# Supplementary Note: Sequence changes in a 66-residue minibinder against a GNAT family acetyltransferase

Target, an acetyltransferase (GNAT) family protein from Roseobacteraceae: MSEHPFSASPEIRKLWRHDKPDVAEHLLRLDQHTRRSRFGAVVKDNFIKHYAEGIIAFDTVVFGAFFDGQLRAIGELRGTPRSWPRHAELALSVEPGWQGKRIGSALFSRLIEASQNRGIRSLHVLFLSENKMMQSIARRYHPETNFNGGQIEAALEPPWATPMSFAREMVADANARIRRCLLVAT

Starting binder: MIIYLLREYLYIKDKINEQSDFVIDENKPLTPEQKEKEIKILFKLIKLFIIFFFKFLKIYFKKKKK

Folding the sequences together gives this model.
Amino acid sequence: MSEHPFSASPEIRKLWRHDKPDVAEHLLRLDQHTRRSRFGAVVKDNFIKHYAEGIIAFDTVVFGAFFDGQLRAIGELRGTPRSWPRHAELALSVEPGWQGKRIGSALFSRLIEASQNRGIRSLHVLFLSENKMMQSIARRYHPETNFNGGQIEAALEPPWATPMSFAREMVADANARIRRCLLVAT
Amino acid sequence: MIIYLLREYLYIKDKINEQSDFVIDENKPLTPEQKEKEIKILFKLIKLFIIFFFKFLKIYFKKKKK
């Protein structure tokens, strides 16, 4: 028997309204440093609880990364159809202990793909200036950056949609639904 | 253009997904009734994708013509 946590890939899927409690628990487990990276400030638990109630909304896309059935990271894409060009905000959070496992990069890739398929032209993202992983990832998308109090605000340019990016998102969505249908109680 | 096609697809997809708005415990298997409904929704989504994928291909490669 070869069971160890680092050989298993996380399940990354879109989140539904029934995932809201898991989102709240995830965000509440974030330390001060991670909360500042995600929200731009060290937000309190009450703010997080209210934020989590509204995170799954019309015209948003949220991905979660699950390890052994537990939500350990999320990525959020929030945009409006009335923006011209279409603007959106991107935010990632990875729980302490799961940072450094390339989960942020995987979530970021899914959010970029979703942005491509929605015609989003400018992604606004906020992260701490010491977050070298986010800086490296963001650099690939022609960022316009501003430094503000130990934080970086970046405007990224997603690629245009292609038949492949369109198909990849659909396939991922279908796979997630199939896995849900095949779920067996443990 | 392609952007408007994709937005139309996403709008219809969201309406289809709303048919699946049950409270679901992720650690609990679906009932046979829930599973049957999820499979029906999956087929609707596949059909929608196929229609829009071919529309996307047609526009995408028309744009690439000389």

All structures and outcomes below were computed, not measured, so experiments might show different effects on binding.

## Round 1: p.Asp21Pro and p.Asp25Gln

Both changes fell in the loop between the binder's two helices. Asp21 had no steady contact with the target, while the backbone of Asp25 hydrogen-bonded to the target's Arg180. The modelled interface was essentially unchanged, and the starting design remained the incumbent. Neither Pro21 nor Gln25 made a steady contact. Neighboring Glu26 also lost its salt bridge with the target's Arg13, yet also its proximity to the acidic Asp19; these effects may have offset each other.

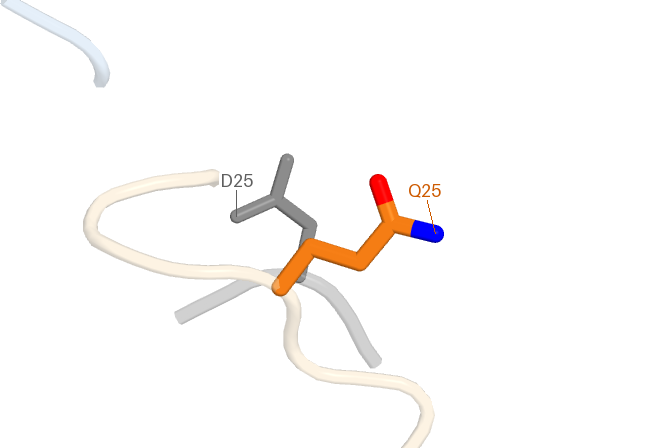
Close-up of p.Asp25Gln, with the old side chain in gray and the new one in orange; no target residue is close enough to be drawn. Throughout, dashed lines are the polar contacts of just the one model drawn; only those that persist from model to model count as bonds in the text.

## Round 2: p.Tyr9Phe and p.Glu26Ser

Tyr9, on helix 1, lay against the target's Phe166. Glu26, in the loop, formed a salt bridge with Arg13 but also sat near two target acids, Glu11 and Asp19. Together the changes were computed to be favorable, and the design carrying both became the incumbent. Phe9 kept Phe166 and added Met170, while Ser26 made only light contacts around Arg13, His18 and Asp22. Removing a negative charge from beside two acids, and a hydroxyl from a greasy contact, may both have helped; the round does not separate them.

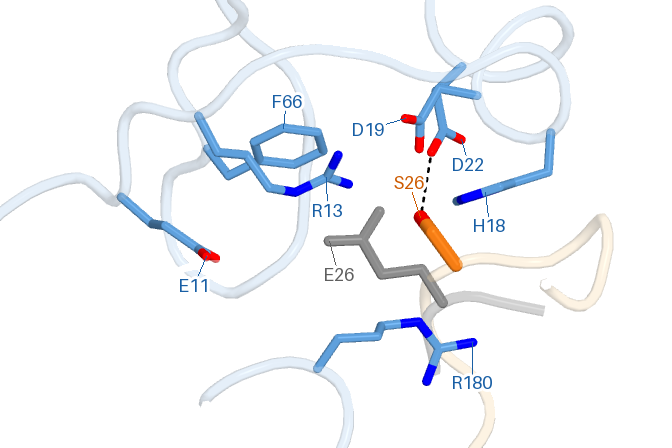
Close-up of p.Glu26Ser with the target's Glu11, Arg13, His18, Asp19, Asp22, Phe66 and Arg180.

## Round 3: p.Lys13Glu and p.Leu42Ile

Lys13, on helix 1, touched the target's Met170 but lay near the like-charged Lys14. Leu42, on helix 2, rested on Ala174, Arg177 and Ile178. No real change was computed, and the incumbent stood. Glu13 traded one like-charge neighbor for another, the target's Asp173, which may explain the lack of gain. Ile42, similar to leucine in size and greasiness, kept Arg177 and Ile178 but lost Ala174.

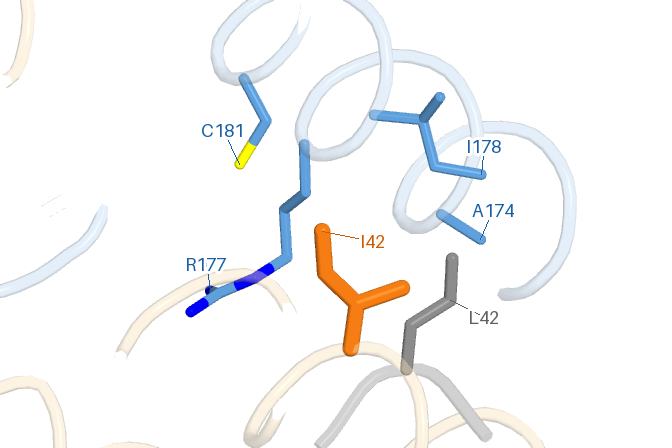
Close-up of p.Leu42Ile with the target's Ala174, Arg177, Ile178 and Cys181.

## Round 4: p.Arg7Met and p.Leu10Met

On helix 1, Arg7 made only a glancing contact with the target's Arg118, and Leu10 lay against that same arginine. The modelled interface deteriorated sharply, so neither change was kept. Met7 shifted to a light contact with Pro85, and Met10 still covered Arg118. Contacts this similar do not account for so large a loss.

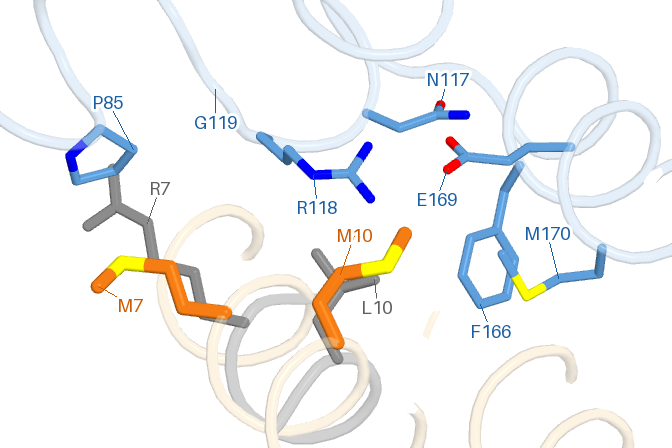
Close-up of p.Leu10Met and p.Arg7Met with the target's Pro85, Asn117, Arg118, Gly119, Phe166, Glu169 and Met170.

## Round 5: p.Arg7Asn, p.Asp25Gly and p.Glu38Phe

Arg7 and Asp25 had only slight contacts, with the target's Arg118 and Arg180 respectively. Glu38, on helix 2, held a salt bridge with Arg177. This combination was computed to be strongly unfavorable, and the incumbent was retained. Asn7 still grazed Arg118, and Gly25 gained a backbone hydrogen bond to Arg180. Phe38 lay over Arg177, Arg180 and Cys181, but an uncharged ring cannot replace a salt bridge, a plausible though unisolated cause.

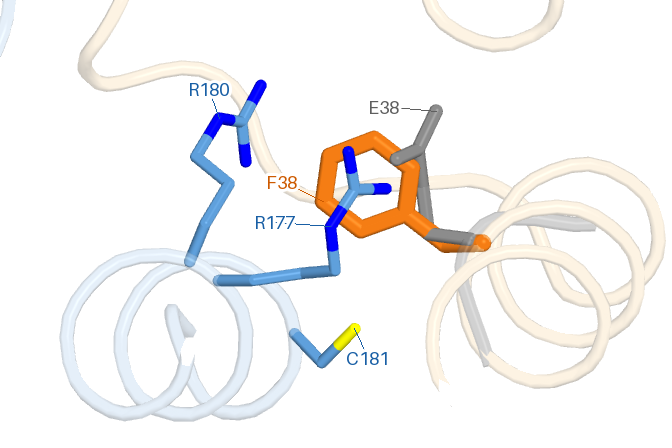
Close-up of p.Glu38Phe with the target's Arg177, Arg180 and Cys181.

## Round 6: p.Ile3Pro, p.Arg7Asn and p.Asn17Leu

All three changes were on helix 1. Ile3 brushed the target's Gly119, Arg7 brushed Arg118, and Asn17 both lay against Trp16 and hydrogen-bonded to Arg177. The modelled interface deteriorated severely, and the changes were dropped. The model no longer placed the binder dependably, so no new contacts can be read. Proline fits poorly into helices, and leucine cannot replace asparagine's side-chain hydrogen bond; either may have contributed.

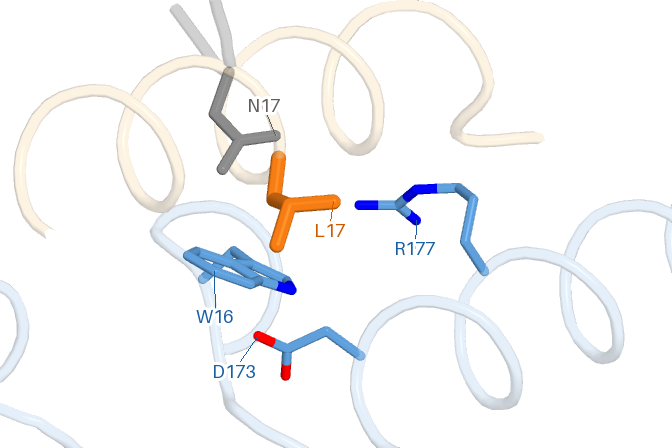
Close-up of p.Asn17Leu with the target's Trp16, Asp173 and Arg177.

## Round 7: p.Arg7Asn, p.Leu10Phe and p.Val23Pro

Arg7 again started from its slight contact with the target's Arg118, which Leu10 also covered. Val23, in the loop, skimmed His18 and Arg180. The modelled interface improved, and all three changes entered the incumbent. Phe10 reached Asn117, Arg118, Glu169 and Met170, whereas Asn7 and Pro23 still touched the target only lightly. Lys13 also gained a salt bridge with Asp173. The broader reach of the larger aromatic ring is a likely contributor, though the three changes were not tested apart.

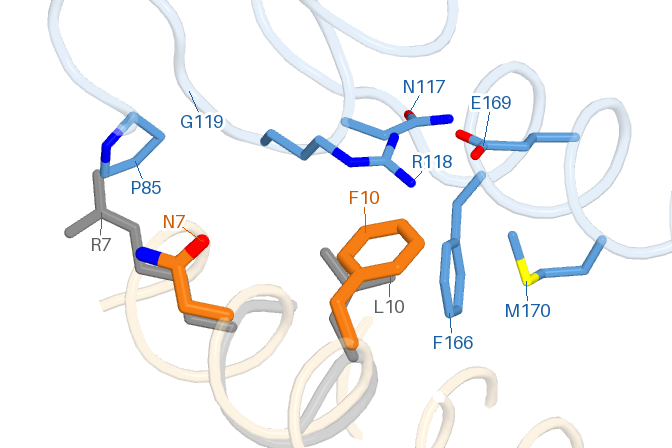
Close-up of p.Leu10Phe and p.Arg7Asn with the target's Pro85, Asn117, Arg118, Gly119, Phe166, Glu169 and Met170.

## Round 8: p.Ile3Leu, p.Phe10Leu and p.Ser20Arg

Ile3 sat against the target's Gly119 and Trp160, and Phe10 spanned Asn117, Arg118, Glu169 and Met170. Ser20, in the loop, made a backbone hydrogen bond to Arg17. As a set, the changes were computed to be unfavorable, and none was carried forward. Leu3 held its neighbors only loosely, and Leu10 shrank back to Arg118. Arg20 covered Trp16 but came near the like-charged Arg177. Lost aromatic coverage and added repulsion are both reasonable explanations.

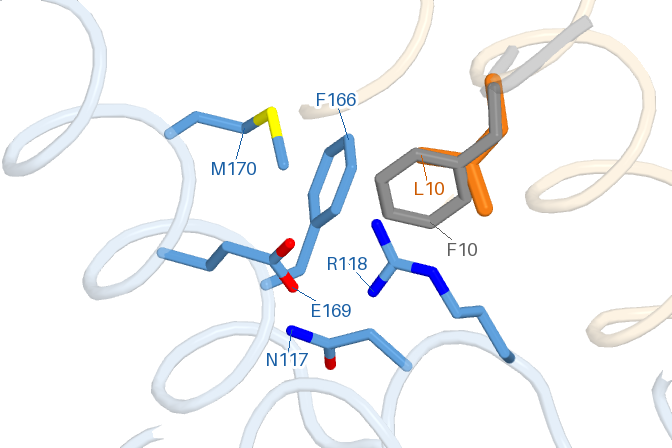
Close-up of p.Phe10Leu with the target's Asn117, Arg118, Phe166, Glu169 and Met170.

## Round 9: p.Lys13Ile, p.Phe49Met and p.Phe56Leu

Lys13 paired with the target's Asp173 and touched Met170, despite nearby Lys14. On helix 2, Phe49 covered Phe166, Ala167 and Met170, and Phe56 covered Ala161, Thr162, Pro163 and Phe166. The modelled interface deteriorated, leaving the incumbent in place. Ile13 found no steady contact, Met49 kept only Met170, and Leu56 kept only Pro163 and Phe166. Replacing two aromatic rings with narrower side chains probably uncovered part of this greasy surface.

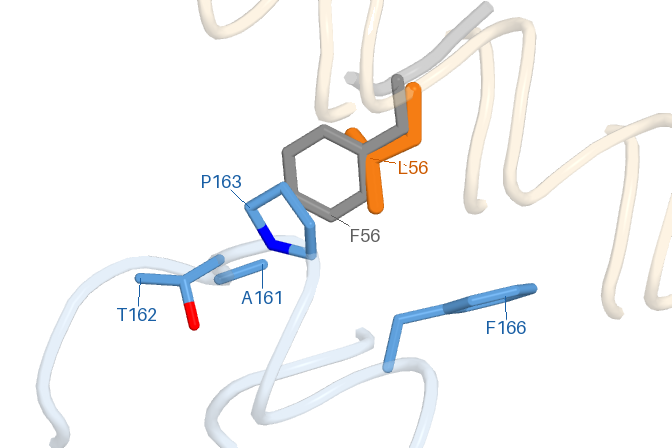
Close-up of p.Phe56Leu with the target's Ala161, Thr162, Pro163 and Phe166.

## Round 10: p.Leu6Phe, p.Glu38Gln and p.Tyr60Asp

Leu6, on helix 1, sat against the target's Asn117 and Phe166. On helix 2, Glu38 held its salt bridge with Arg177, and Tyr60 lay on Thr162 and Pro163. These changes were computed to be unfavorable and were set aside. Phe6 added Ala161, but Ile3 lost Trp160. Gln38 hydrogen-bonded to Arg177 and touched Cys181, while Asp60 kept only Pro163. The loss of Glu38's charge and the placing of an acid against proline may each have cost something.

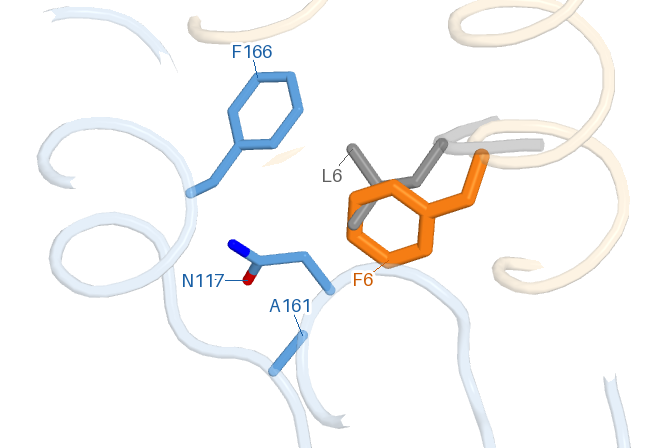
Close-up of p.Leu6Phe with the target's Asn117, Ala161 and Phe166.

## Round 11: p.Glu38Phe and p.Leu42Ile

Both positions face the target's Arg177 from helix 2: Glu38 through a salt bridge, and Leu42 through a contact that also took in Ala174 and Ile178. The modelled interface deteriorated, and the incumbent was kept. Phe38 covered Trp16, Arg180 and Cys181, while Ile42 retained only Arg177. The missing salt bridge is again a plausible cause, although the two changes were made together.

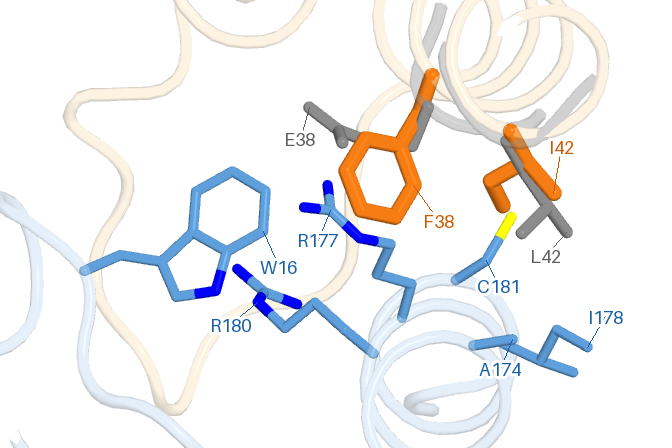
Close-up of p.Glu38Phe and p.Leu42Ile with the target's Trp16, Ala174, Arg177, Ile178, Arg180 and Cys181.

## Round 12: p.Met1Asp, p.Phe22Tyr and p.Ile24Phe

Met1 had no steady contact at the binder's start. In the loop, Phe22 lay on the target's His18 and Arg180, and Ile24 on Pro21. The computed result was level with the incumbent, which was not replaced. Asp1 and Tyr22 made no steady contact, but Phe24 now covered His18 and Arg180. One aromatic residue may simply have stood in for the other.

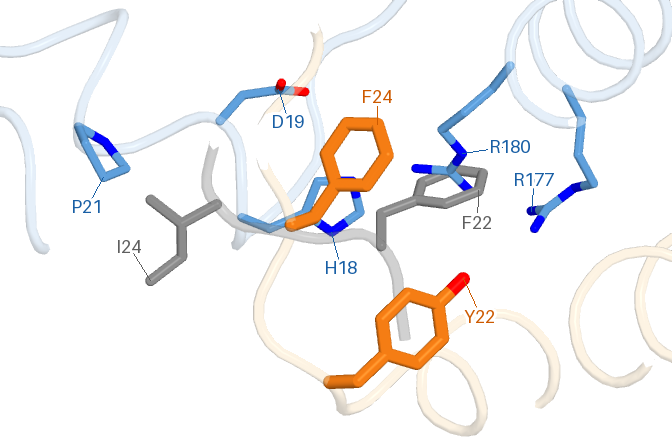
Close-up of p.Ile24Phe and p.Phe22Tyr with the target's His18, Asp19, Pro21, Arg177 and Arg180.

## Round 13: p.Leu6Val, p.Asp14Asn and p.Glu38Lys

Leu6 covered the target's Asn117 and Phe166, Asp14 on helix 1 had no steady contact, and Glu38 paired with Arg177. The combination was computed to be highly unfavorable, and it was discarded. Val6 kept only Phe166, Asn14 grazed Phe58, and Lys38 barely reached Cys181. Putting a positive charge where Glu38 had met an arginine is a likely part of the problem, and the shorter valine may have added to it.

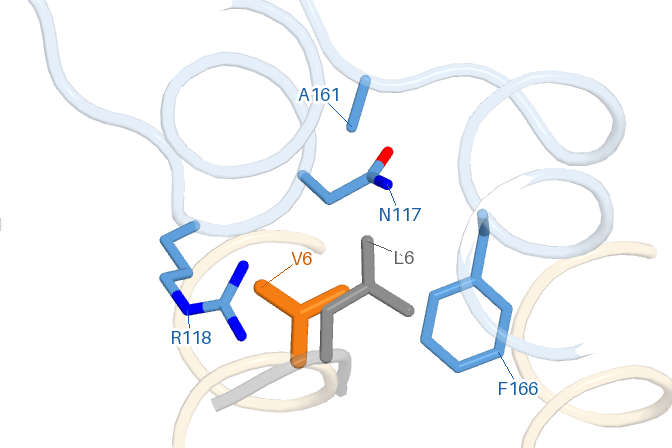
Close-up of p.Leu6Val with the target's Asn117, Arg118, Ala161 and Phe166.

## Round 14: p.Lys13Ser, p.Asn17Phe and p.Ser26Asn

Lys13 paired with the target's Asp173, Asn17 lay on Trp16 and hydrogen-bonded to Arg177, and Ser26 hydrogen-bonded to Asp22. The modelled interface neither gained nor lost appreciably, so the incumbent stayed. Ser13 lost all steady contact. Phe17 covered Trp16, Asp173 and Arg177, with a backbone hydrogen bond to the last. Asn26 kept Asp22 and bonded to the backbone of Gly69, a role that neighboring Asn27 gave up. Gains and losses seem to have balanced.

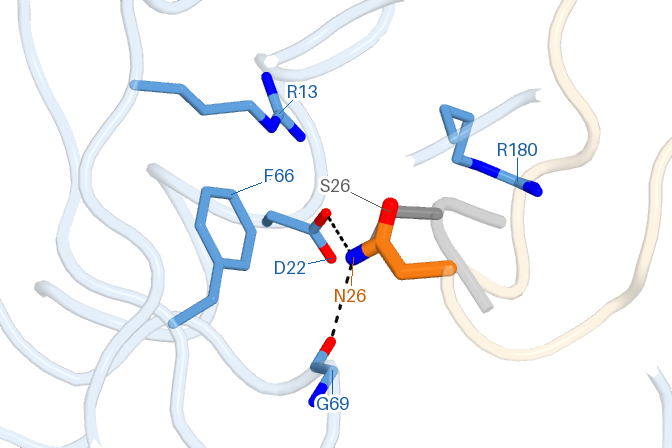
Close-up of p.Ser26Asn with the target's Arg13, Asp22, Phe66, Gly69 and Arg180.

## Round 15: p.Phe22Leu and p.Leu42Ile

Phe22 rested on the target's His18 and Arg180, and Leu42 on Ala174, Arg177 and Ile178. The pair was computed to be neutral and was not adopted. Leu22 kept His18 alone, and Ile42 lost only Ala174. Binder residues Leu30 and Leu45 picked up Arg180 and Arg177, which may have compensated.

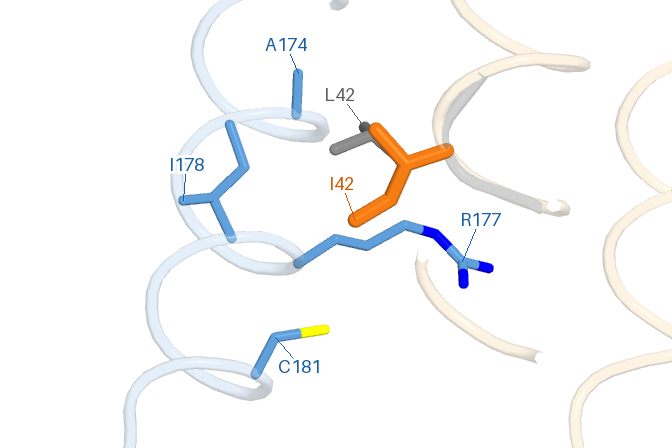
Close-up of p.Leu42Ile with the target's Ala174, Arg177, Ile178 and Cys181.

## Round 16: p.Leu6Met, p.Phe22Ser and p.Leu45Asn

Leu6 covered the target's Asn117 and Phe166, Phe22 covered His18 and Arg180, and Leu45 on helix 2 just met Arg177. The modelled interface held steady, and the incumbent was unchanged. Met6 preserved both of leucine's contacts, as might be expected of a greasy side chain of similar size. Ser22 kept His18, and Asn45 still only grazed Arg177.

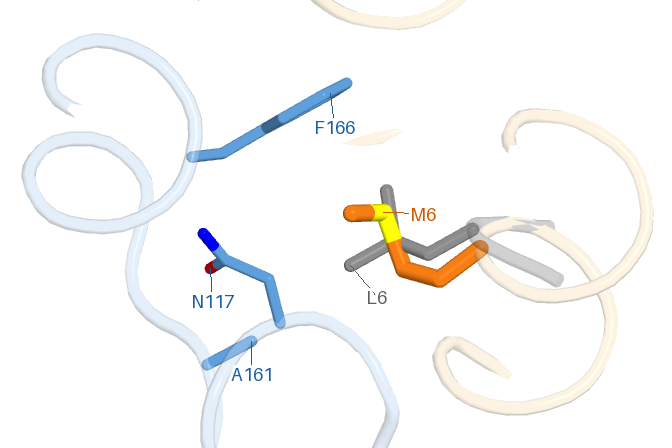
Close-up of p.Leu6Met with the target's Asn117, Ala161 and Phe166.

## Round 17: p.Asp25Gly and p.Leu42Ile

Asp25 contributed a backbone hydrogen bond to the target's Arg180, and Leu42 covered Ala174, Arg177 and Ile178. Again the prediction showed no meaningful difference, and neither change was taken up. Gly25 kept the bond to Arg180 and added a backbone-to-backbone one with His18, while Ile42 kept only Arg177. Because Asp25 had bonded through its backbone, losing its side chain plausibly mattered little.

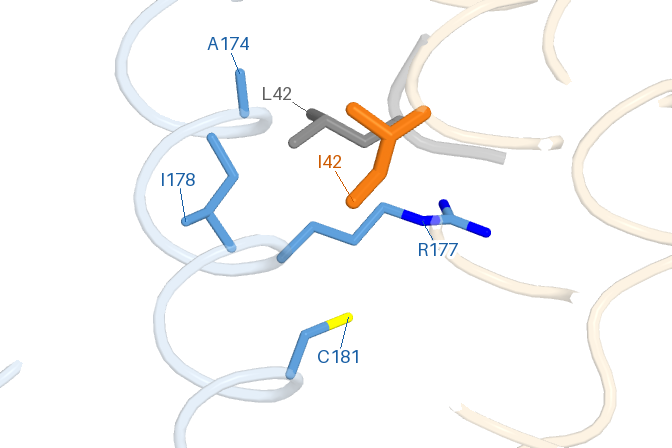
Close-up of p.Leu42Ile with the target's Ala174, Arg177, Ile178 and Cys181.

## Overall best design

The best-ranked design was the one from round 7, which carried p.Arg7Asn, p.Tyr9Phe, p.Leu10Phe, p.Val23Pro and p.Glu26Ser relative to the start. It was predicted to be better than the starting binder.

Final binder: MIIYLLNEFFYIKDKINEQSDFPIDSNKPLTPEQKEKEIKILFKLIKLFIIFFFKFLKIYFKKKKK

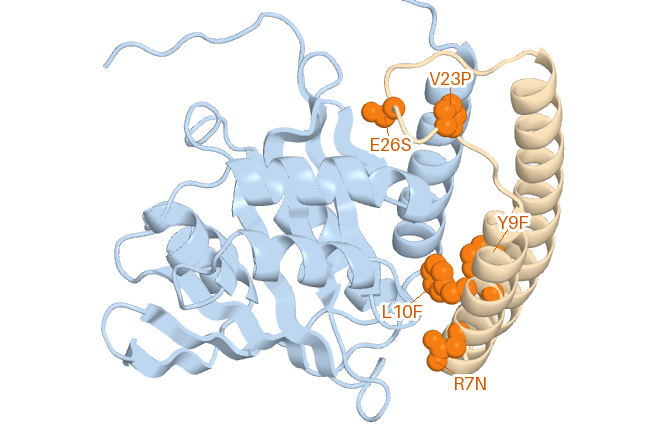
The whole final complex, with the target in pale blue, the binder in pale orange, and the side chains that differ from the start as orange spheres.

## What this target wants from a binder

The predictions favor a broad greasy face against the target's Phe166, Pro163 and Met170. Phe9, Phe10, Phe49 and Phe56 supply it, and trimming the last three coincided with losses, always alongside other changes. Position 6 appears to suit leucine or methionine; sets containing valine or phenylalanine fared worse. Ile3 is best left alone, since sets with proline or leucine there also lost ground.

At position 38, the predictions favor an acid facing Arg177. Every set that replaced Glu38 with phenylalanine, glutamine or lysine scored worse, though none tested it alone. In the loop, a small polar residue at 26 looks preferable to glutamate near Glu11 and Asp19.

Other positions seem forgiving. Isoleucine at 42 was neutral except alongside Phe38, position 22 accepted several side chains, and position 13 tolerated glutamate or serine in neutral sets. The predictions advise against uncovering the greasy face, placing positive charge near Arg177, and putting proline early in helix 1.